# A nanobody against ribosomal protein bS6

The target is the bacterial small ribosomal subunit protein bS6.

Target sequence: MERKYEGCFLLRGDLSDDEVEKEADFIERSILNEGGNIVKKELWGRKTLAYPIKKMEEAVYYLFYFTAPPDAIARIEDHFRRKENILRYLILQRKKLPEGEEVNAGTKSQ

Starting nanobody, numbered sequentially along the chain: QVQLQESGGGLVQPGGSLRLSCAASGTPISLLIMGWYRQAPGKERELVASITIGGSTDYAESVEGRFTISRDNVKNTLYLQMNSLKPEDTAMYYCRDILFGSWGQGTQVTVSS

The two are predicted to dock like this:
């Protein structure tokens, strides 16, 4: 039984564009490897943090909308435990996700 | 640091409506995962509604269909529209930035004849 999730990932603000995409690929593979499916990815870009995390005053916000079995969430989160470039993440179950359009890095909307 | 200030609480009769507001400062509310919590006397705080960065909402079963969470990104304000209020909705209501953990001071809602 699959559930719908929104994952908010805050990546280090000092990453290059290529490094951001490498982390996004890692997040995607972590979801896929645990039996999930990607619905949509949204790169929101570099934003000022409400307070510094690991001395970073900015983070790159990356949103993942995905489905997964509920028991996979803990295993997916285990992939992120030692990733220094992921400052923070929060995965929340949702009743609805955006339509299944995939959006590559660099979405134009604010 | 995110600072949160609730308003809009008060005394209302059963069946009435109230709209709570939570003004945020320090960061755009569109970059936060926000929630409304409530705490009745002798109870733990419970999440009653949440809204994610992407705008997806979720509700506690006890309030679904009666409460609506929303945000105004221009005014940087979170709202809770509470309709069909019941005595069991009486509580201190708090807004929270779930992503970073900040709490507001709370606003009292009392549903009583």
């Amino acid at each position: 039984m699959e559930r719908k999730y929104e994952g908010c990932f805050l990546l280090r603000g000092d990453l290059s564009d290529d490094e951001v995409e490498k982390e996004a690929d890692f997040i995607e593979r972590s979801i896929l490897n645990e039996g999930g499916n990607i619905v949509k990815k949204e790169l929101w870009g570099r934003k000022t943090l409400a307070y510094p995390i690991k001395k970073m005053e900015e983070a790159v916000y990356y949103l993942f909308y995905f489905t997964a079995p509920p028991d996979a969430i803990a295993r997916i989160e285990d992939h992120f435990r030692r990733k220094e470039n992921i400052l923070r993440y929060l995965i929340l179950q949702r009743k609805k996700l955006p339509e299944g359009e995939e959006v590559n890095a660099g979405t134009k909307s604010q | 640091q995110v600072q949160l200030q609730e308003s809009g609480g008060g005394l209302v009769q059963p069946g009435g409506s109230l709209r709570l507001s939570c003004a945020a400062s320090g960061t755009p509310i569109s970059l936060l995962i926000m929630g409304w919590y409530r705490q009745a006397p002798g109870k733990e705080r419970e999440l009653v509604a949440s809204i994610t960065i992407g705008g997806s909402t979720d509700y506690a079963e006890s309030v679904e269909g009666r409460f609506t969470i929303s945000r105004d990104n221009v005014k940087n304000t979170l709202y809770l529209q509470m309709n069909s209020l019941k005595p069991e909705d009486t509580a201190m209501y708090y807004c929270r930035d779930i992503l970073f953990g900040s709490w507001g001071q709370g606003t009292q809602v009392t549903v009583s004849s």

All structures and binding outcomes here are computational predictions, and none has been measured.

## CDR3 and the other loops

Q: What does G54S+L99I do to the starting design?

A: It is predicted to impair binding severely, leaving no reliable pose. In the start, Gly54 in CDR2 grazes target Leu63 and Tyr65, while Leu99 in CDR3 packs against target Leu10, Arg88 and Leu90. Either mutation could be responsible. The start remains the template, the best design so far, on which each variant is built.

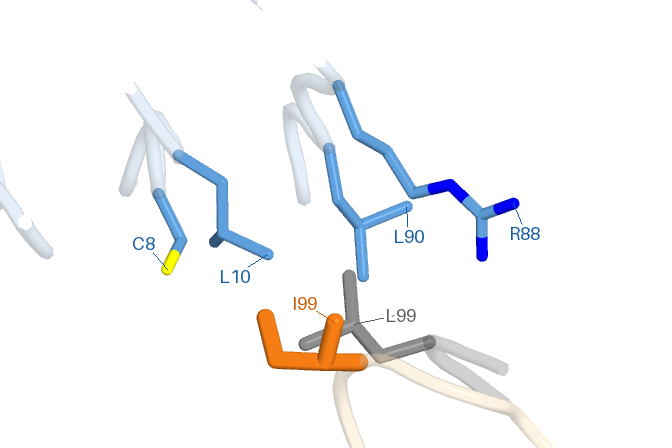
L99I near target Cys8, Leu10, Arg88 and Leu90, with the old side chain gray, the new one orange and target residues blue. In every panel, a dashed line is a polar contact in that particular model; the discussion ignores those that don't recur across predictions.

Q: How does I33V+F100Y fare?

A: It is far superior by the score and becomes the template. In CDR1, Ile33 lay against target Cys8, whereas Val33 meets Leu90. Tyr100 keeps phenylalanine's packing on target Leu49, Ala50 and Tyr51, loses Leu10, and adds hydrogen bonds to Tyr61, to the Ala50 backbone and, through its own backbone, to Tyr51. A ring bearing a hydroxyl plausibly suits this partly polar site, though the credit cannot be divided between the mutations.

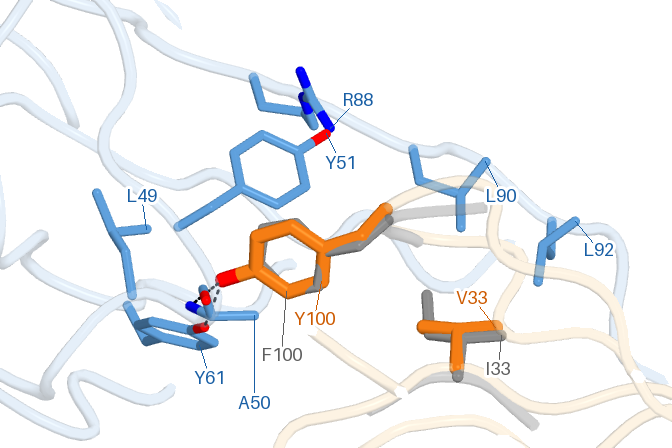
F100Y+I33V beside target Leu49, Ala50, Tyr51, Tyr61 and Leu90.

Q: What happens with Y100S?

A: Predicted binding is much weaker, with no dependable pose. Serine keeps a hydroxyl but probably lacks the surface and reach to cover target Leu49, Ala50 and Tyr51 and bond to Tyr61. Tyr100 stays.

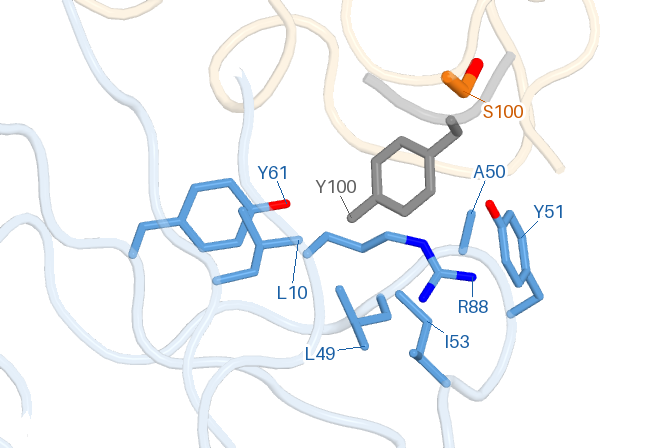
Y100S near target Leu49, Ala50, Tyr51 and Tyr61.

## CDR2 and the target's strands

Q: What is the effect of I53F+I98L?

A: The pair is inferior by the score and is dropped. In CDR2, Phe53 touches the same target residues as isoleucine: Cys8, Trp44, Tyr61 and Leu63. In CDR3, Leu98 keeps target Leu90 and adds Leu92. At target Arg94, the binder gains a hydrogen bond from Ser56 and loses packing from Thr52. These contacts do not clearly explain the decline.

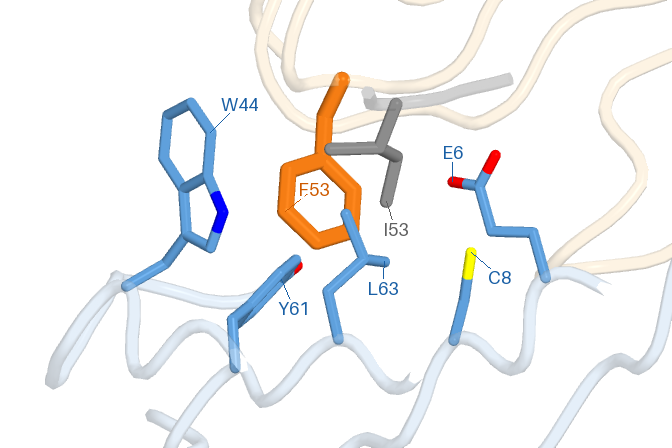
I53F among target Cys8, Trp44, Tyr61 and Leu63.

Q: And T52Y?

A: It is predicted to impair binding greatly, and no trustworthy pose emerges. The binder's Thr52 hydrogen-bonds to target Glu6 and packs against Glu6 and Arg94. A tyrosine ring may be too large for that space, and threonine is retained.

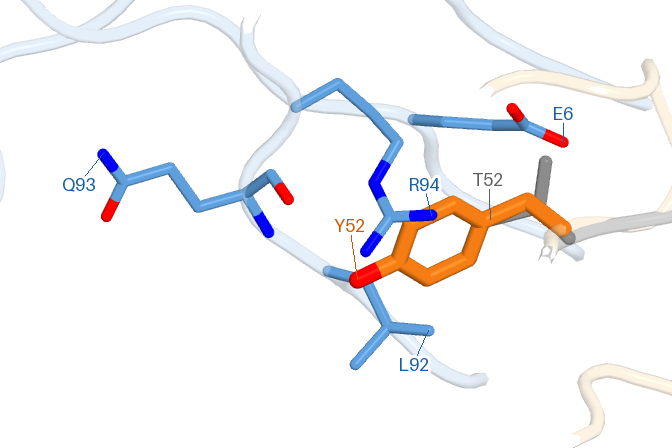
T52Y laid onto the earlier design's pose, near target Glu6 and Arg94.

Q: How does I53V+D58L compare with the template?

A: It is predicted to bind more weakly and is set aside. The shorter Val53 keeps target Trp44 and Leu63 but loses Cys8 and Tyr61. Leu58 in CDR2 packs on target Lys95 instead of Arg94 and removes a negative charge beside both. The binder's Leu31 gains a backbone hydrogen bond to target Tyr61, while its Tyr100 loses Leu49 and the bond to Tyr51. Either mutation could carry the cost.

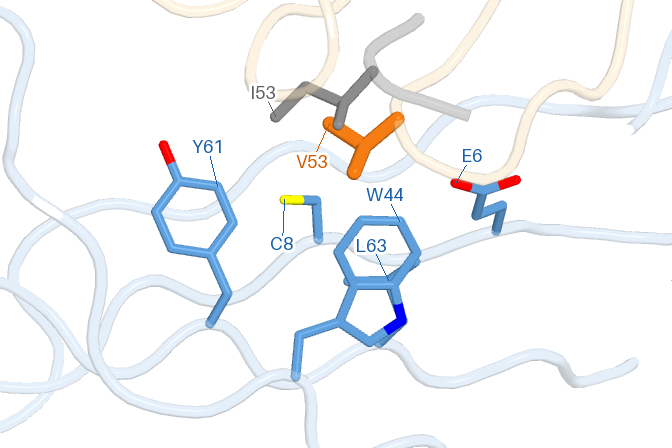
I53V beside target Cys8, Trp44, Tyr61 and Leu63.

Q: What does G54S do alone?

A: It is predicted to improve binding and joins the template. Gly54 bonded to target Glu6 through its backbone, and Ser54 does so through its hydroxyl, a natural partner for a carboxylate. This casts suspicion on L99I in the first variant, although the template has changed since then.

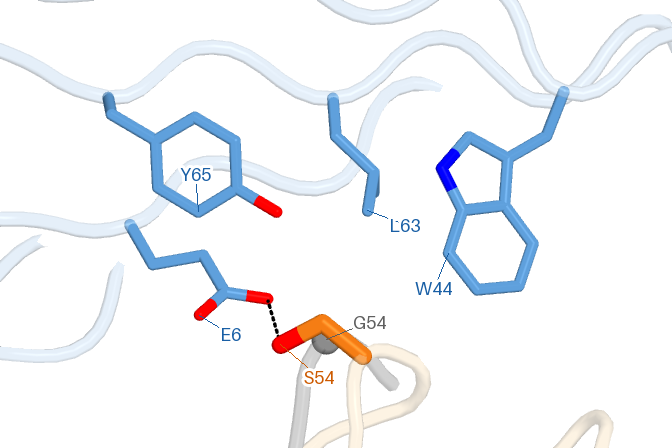
G54S near target Glu6, Trp44, Leu63 and Tyr65.

## Around target Arg94 and Lys95

Q: What follows from D58P?

A: The variant is far inferior by the score and has no credible pose. The binder's Asp58 forms salt bridges with target Arg94 and Lys95 and hydrogen-bonds to the Lys95 backbone. Proline cannot supply these side-chain interactions and may also distort the binder's backbone. Asp58 stays.

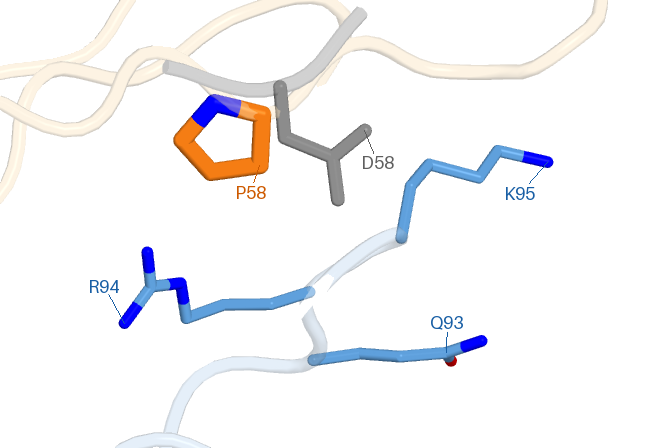
D58P beside target Gln93, Arg94 and Lys95.

Q: How does S50L+Y100I turn out?

A: It is predicted to bind far more weakly, with no convincing pose, and is discarded. Leucine removes the hydroxyl through which Ser50 in CDR2 bonds to target Arg94. Isoleucine removes the ring and hydroxyl that Tyr100 presents to target residues 49 to 51 and Tyr61. Given Y100S, losing the tyrosine may be enough, but the effects are not separated.

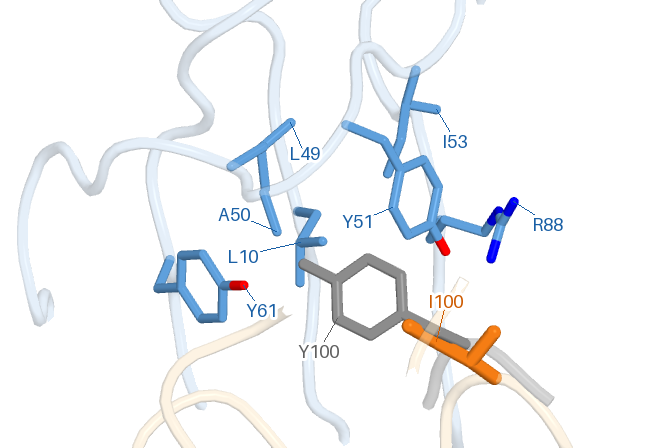
Y100I near target Leu49, Ala50, Tyr51 and Tyr61.

Q: What about S50F?

A: This mutation is superior by the score and is carried forward. Phe50 trades serine's hydrogen bond to target Arg94 for packing against Leu92 and Arg94, and an aromatic face plausibly suits both leucine and arginine. The binder also gains backbone hydrogen bonds from Thr57 to target Arg94 and from Leu31 to target Tyr61. Its Thr52 and Ser54 lose their bonds to target Glu6, with Thr52 also leaving Arg94 and Ser54 settling against Trp44.

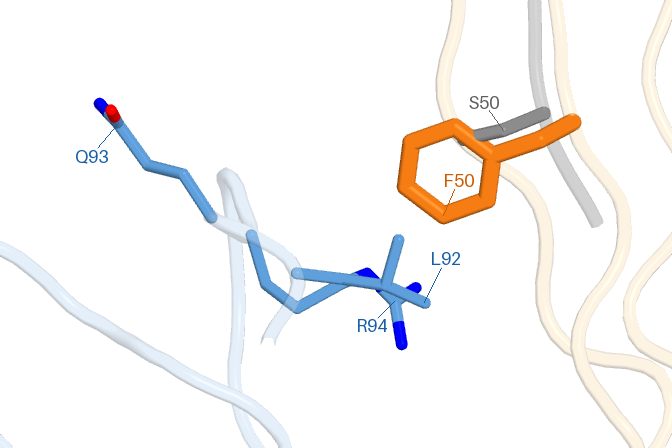
S50F beside target Leu92, Gln93 and Arg94.

Q: What does D58W do?

A: It is predicted to impair binding sharply, and the pose becomes uncertain. Tryptophan offers a large surface but cannot replace Asp58's salt bridge to target Arg94, and may disturb its bond to the Lys95 backbone. Together with D58P, this suggests a preference for a small acidic side chain, so the template is unchanged.

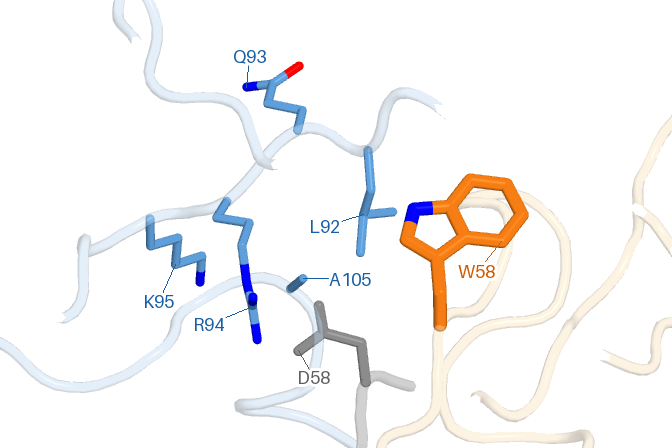
D58W near target Leu92, Arg94 and Lys95.

## The target's strands and the adjoining loop

Q: What is the outcome of S54D?

A: It is predicted to bind more weakly, so Ser54 stays. Asp54 still packs on target Trp44 and adds a hydrogen bond to Tyr65, but places a negative charge close to Glu6. Elsewhere, binder Thr52 regains its bond to target Glu6 and binder Tyr100 loses contact with target Arg88. Charge repulsion probably outweighs the added bonds.

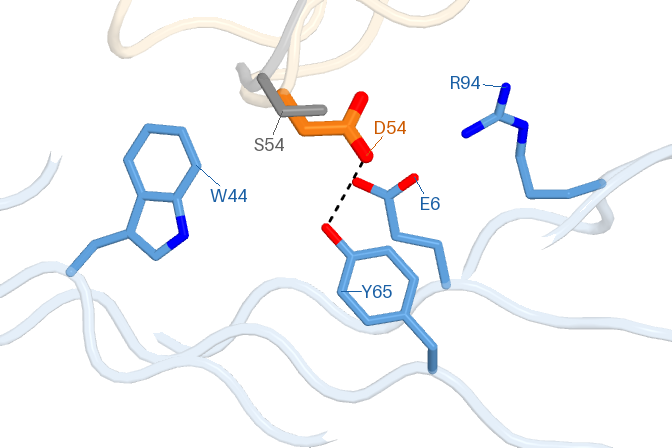
S54D among target Glu6, Trp44 and Tyr65.

Q: How does L99N fare?

A: It is far inferior by the score and is not kept. The binder's Leu99 packs on target Leu10, Arg88 and Leu90, with a backbone hydrogen bond to Arg88, whereas Asn99 only brushes Leu90. The neighbouring Tyr100 also loses its hold on target Ala50. A polar amide seems poorly matched to this largely hydrophobic patch.

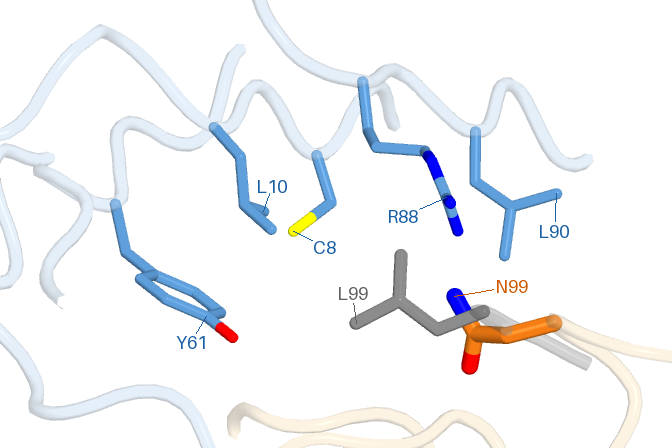
L99N near target Leu10, Arg88 and Leu90.

Q: And L99F?

A: It is predicted to impair binding heavily, and Leu99 remains. Phe99 keeps leucine's packing partners and adds target Cys8, but loses the backbone bond to Arg88. Hydrogen bonds from binder Leu31 to target Tyr61 and from binder Tyr100 to target Ala50 also disappear. The ring may displace the loop, suggesting that shape matters here as well as hydrophobicity.

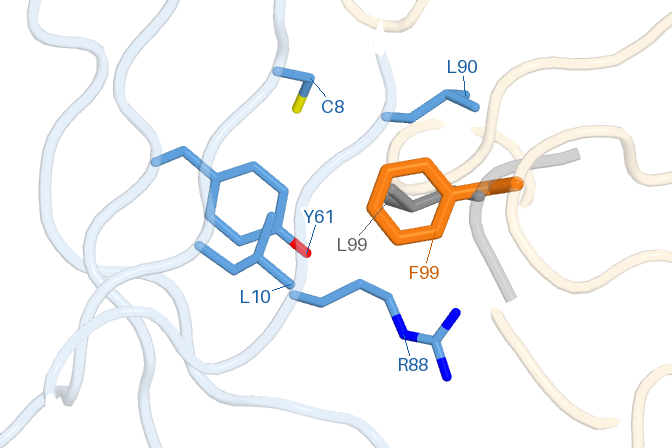
L99F among target Cys8, Leu10, Arg88 and Leu90.

Q: What does L31H change?

A: It is predicted to bind more tightly and becomes the template. Like leucine, His31 in CDR1 packs on target Lys47 and bonds through its backbone to Tyr61. It adds packing on Thr48 and a hydrogen bond to that residue's backbone, while binder Ile53 gains contact with target Leu63. A ring that can both pack and hydrogen-bond appears to suit this stretch of strand.

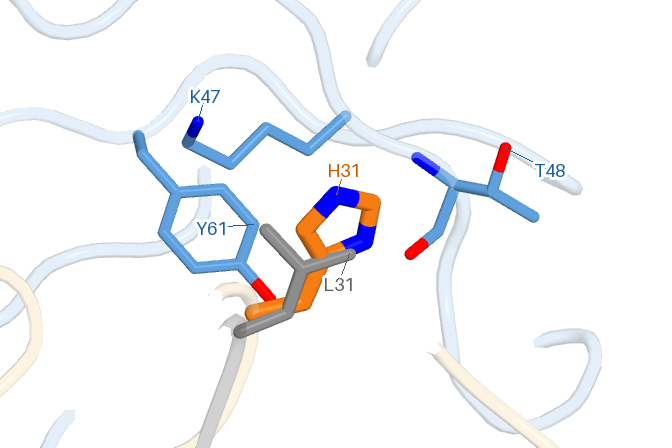
L31H beside target Lys47, Thr48 and Tyr61.

## CDR2 and its neighbours

Q: What comes of F50W+S56Y?

A: The pair is far inferior by the score and is dropped. Trp50 only grazes target Leu92 and Gln93, giving up phenylalanine's packing on Leu92 and Arg94. Tyr56 swaps serine's hydrogen bond to target Arg94 for packing there and a bond to the Lys95 backbone. Despite new polar contacts to target Glu6 and Lys95, the binder loses Thr57's bond and Asp58's packing at Arg94. The added bulk may unseat CDR2, though neither mutation is tested alone.

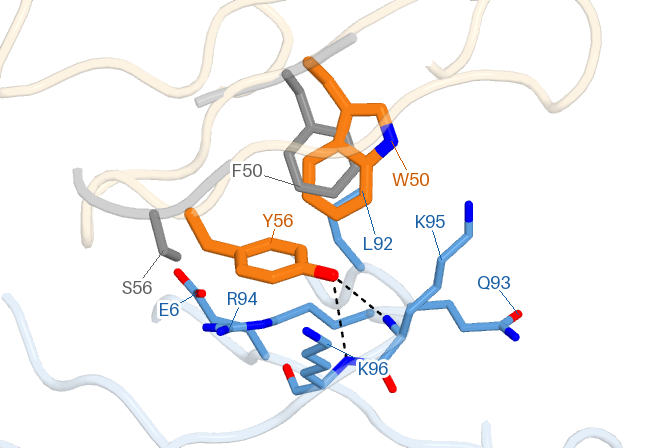
S56Y+F50W near target Glu6, Leu92, Gln93, Arg94 and Lys95.

Q: How does I53W compare?

A: Binding is predicted to be much weaker, so the binder keeps Ile53. Tryptophan retains target Cys8, Trp44, Tyr61 and Leu63 and reaches Leu10. However, binder His31 loses its Thr48 packing and Tyr61 bond, and binder Leu99 loses its Arg88 bond. The large ring may fill its own site at the expense of the other loops.

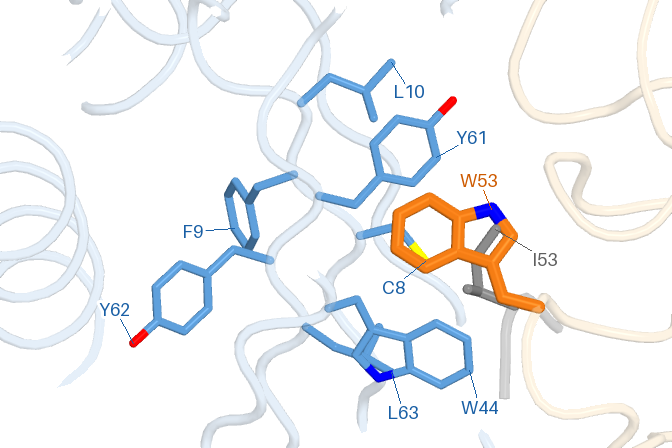
I53W among target Cys8, Leu10, Trp44, Tyr61 and Leu63.

Q: What is the effect of S56A?

A: Predicted binding is essentially unchanged, and the template keeps Ser56. Alanine gives up the hydrogen bond to target Arg94 and makes only faint contact, while binder Thr57 loses its backbone bond to the same residue. These two bonds appear to contribute little.

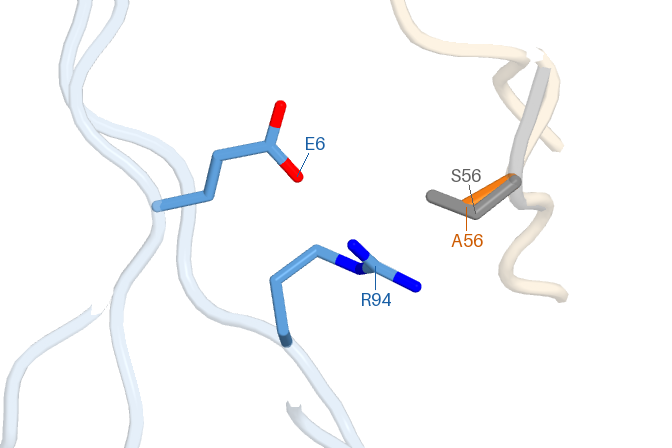
S56A near target Glu6 and Arg94.

Q: What does S56M+L99F do?

A: It is predicted to bind far more weakly and is not adopted. Met56 replaces the hydrogen bond to target Arg94 with packing on Arg94, Leu97 and Pro98. Phe99 gains target Cys8 but loses Tyr61 and the backbone bond to Arg88. Binder His31 also loses packing on target Thr48, and binder Ile53 on target Leu63. L99F alone was very costly on an earlier template and may explain this result, leaving methionine's effect unknown.

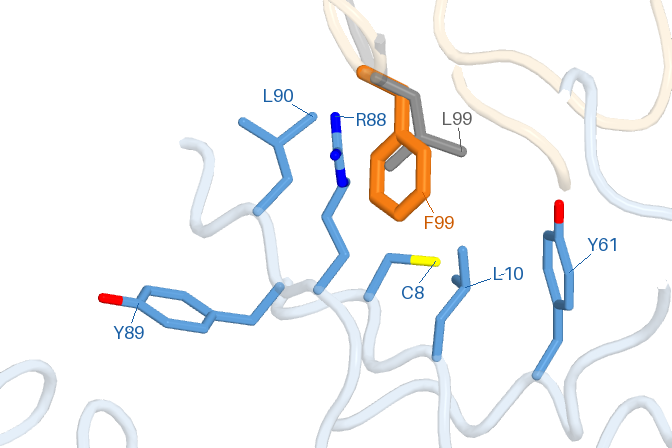
L99F beside target Cys8, Leu10, Tyr61, Arg88 and Leu90.

## The whole interface

The best design carries L31H+I33V+S50F+G54S+Y100Y's parent change F100Y, five mutations in all. It is predicted to bind far more tightly than the start, with a confidently modelled interface.

Final sequence: QVQLQESGGGLVQPGGSLRLSCAASGTPISHLVMGWYRQAPGKERELVAFITISGSTDYAESVEGRFTISRDNVKNTLYLQMNSLKPEDTAMYYCRDILYGSWGQGTQVTVSS

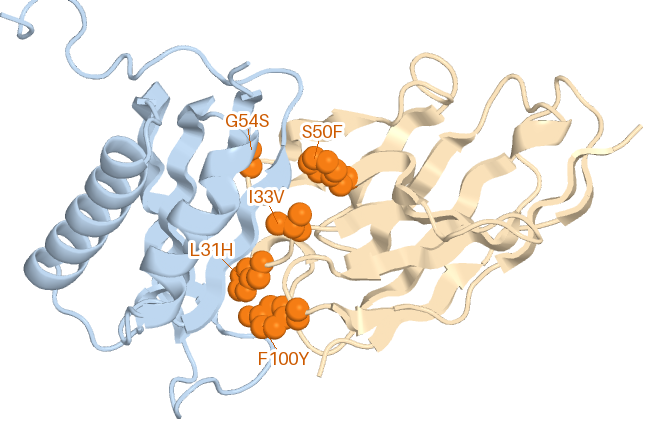
The final complex, with the target pale blue, the binder pale orange and side chains that differ from the start as orange spheres.

On the target's strands, the predictions favor medium-sized aliphatic side chains: binder Leu99 against Leu10, Tyr61, Arg88 and Leu90, and binder Ile53 against Cys8, Trp44, Tyr61 and Leu63. Val33 and Ile98 add packing on target Leu90. Around target residues 47 to 51, they favor rings that also hydrogen-bond to backbone, namely binder His31 and Tyr100.

At target Arg94 and Lys95, they favor the binder's acidic Asp58, with Phe50 covering Leu92 and Arg94 and framework Glu64 pairing with Lys95. Near target Glu6, small neutral polar residues suit binder positions 52 and 54, while position 56 accepts serine or alanine.

The predictions disfavor a negative charge beside target Glu6, removal of the binder's Tyr100 ring or Asp58 carboxylate, a polar amide at position 99, and bulky aromatics at 52, 53 or 99. Extra local contacts often fail to help when the neighbouring loops lose their own.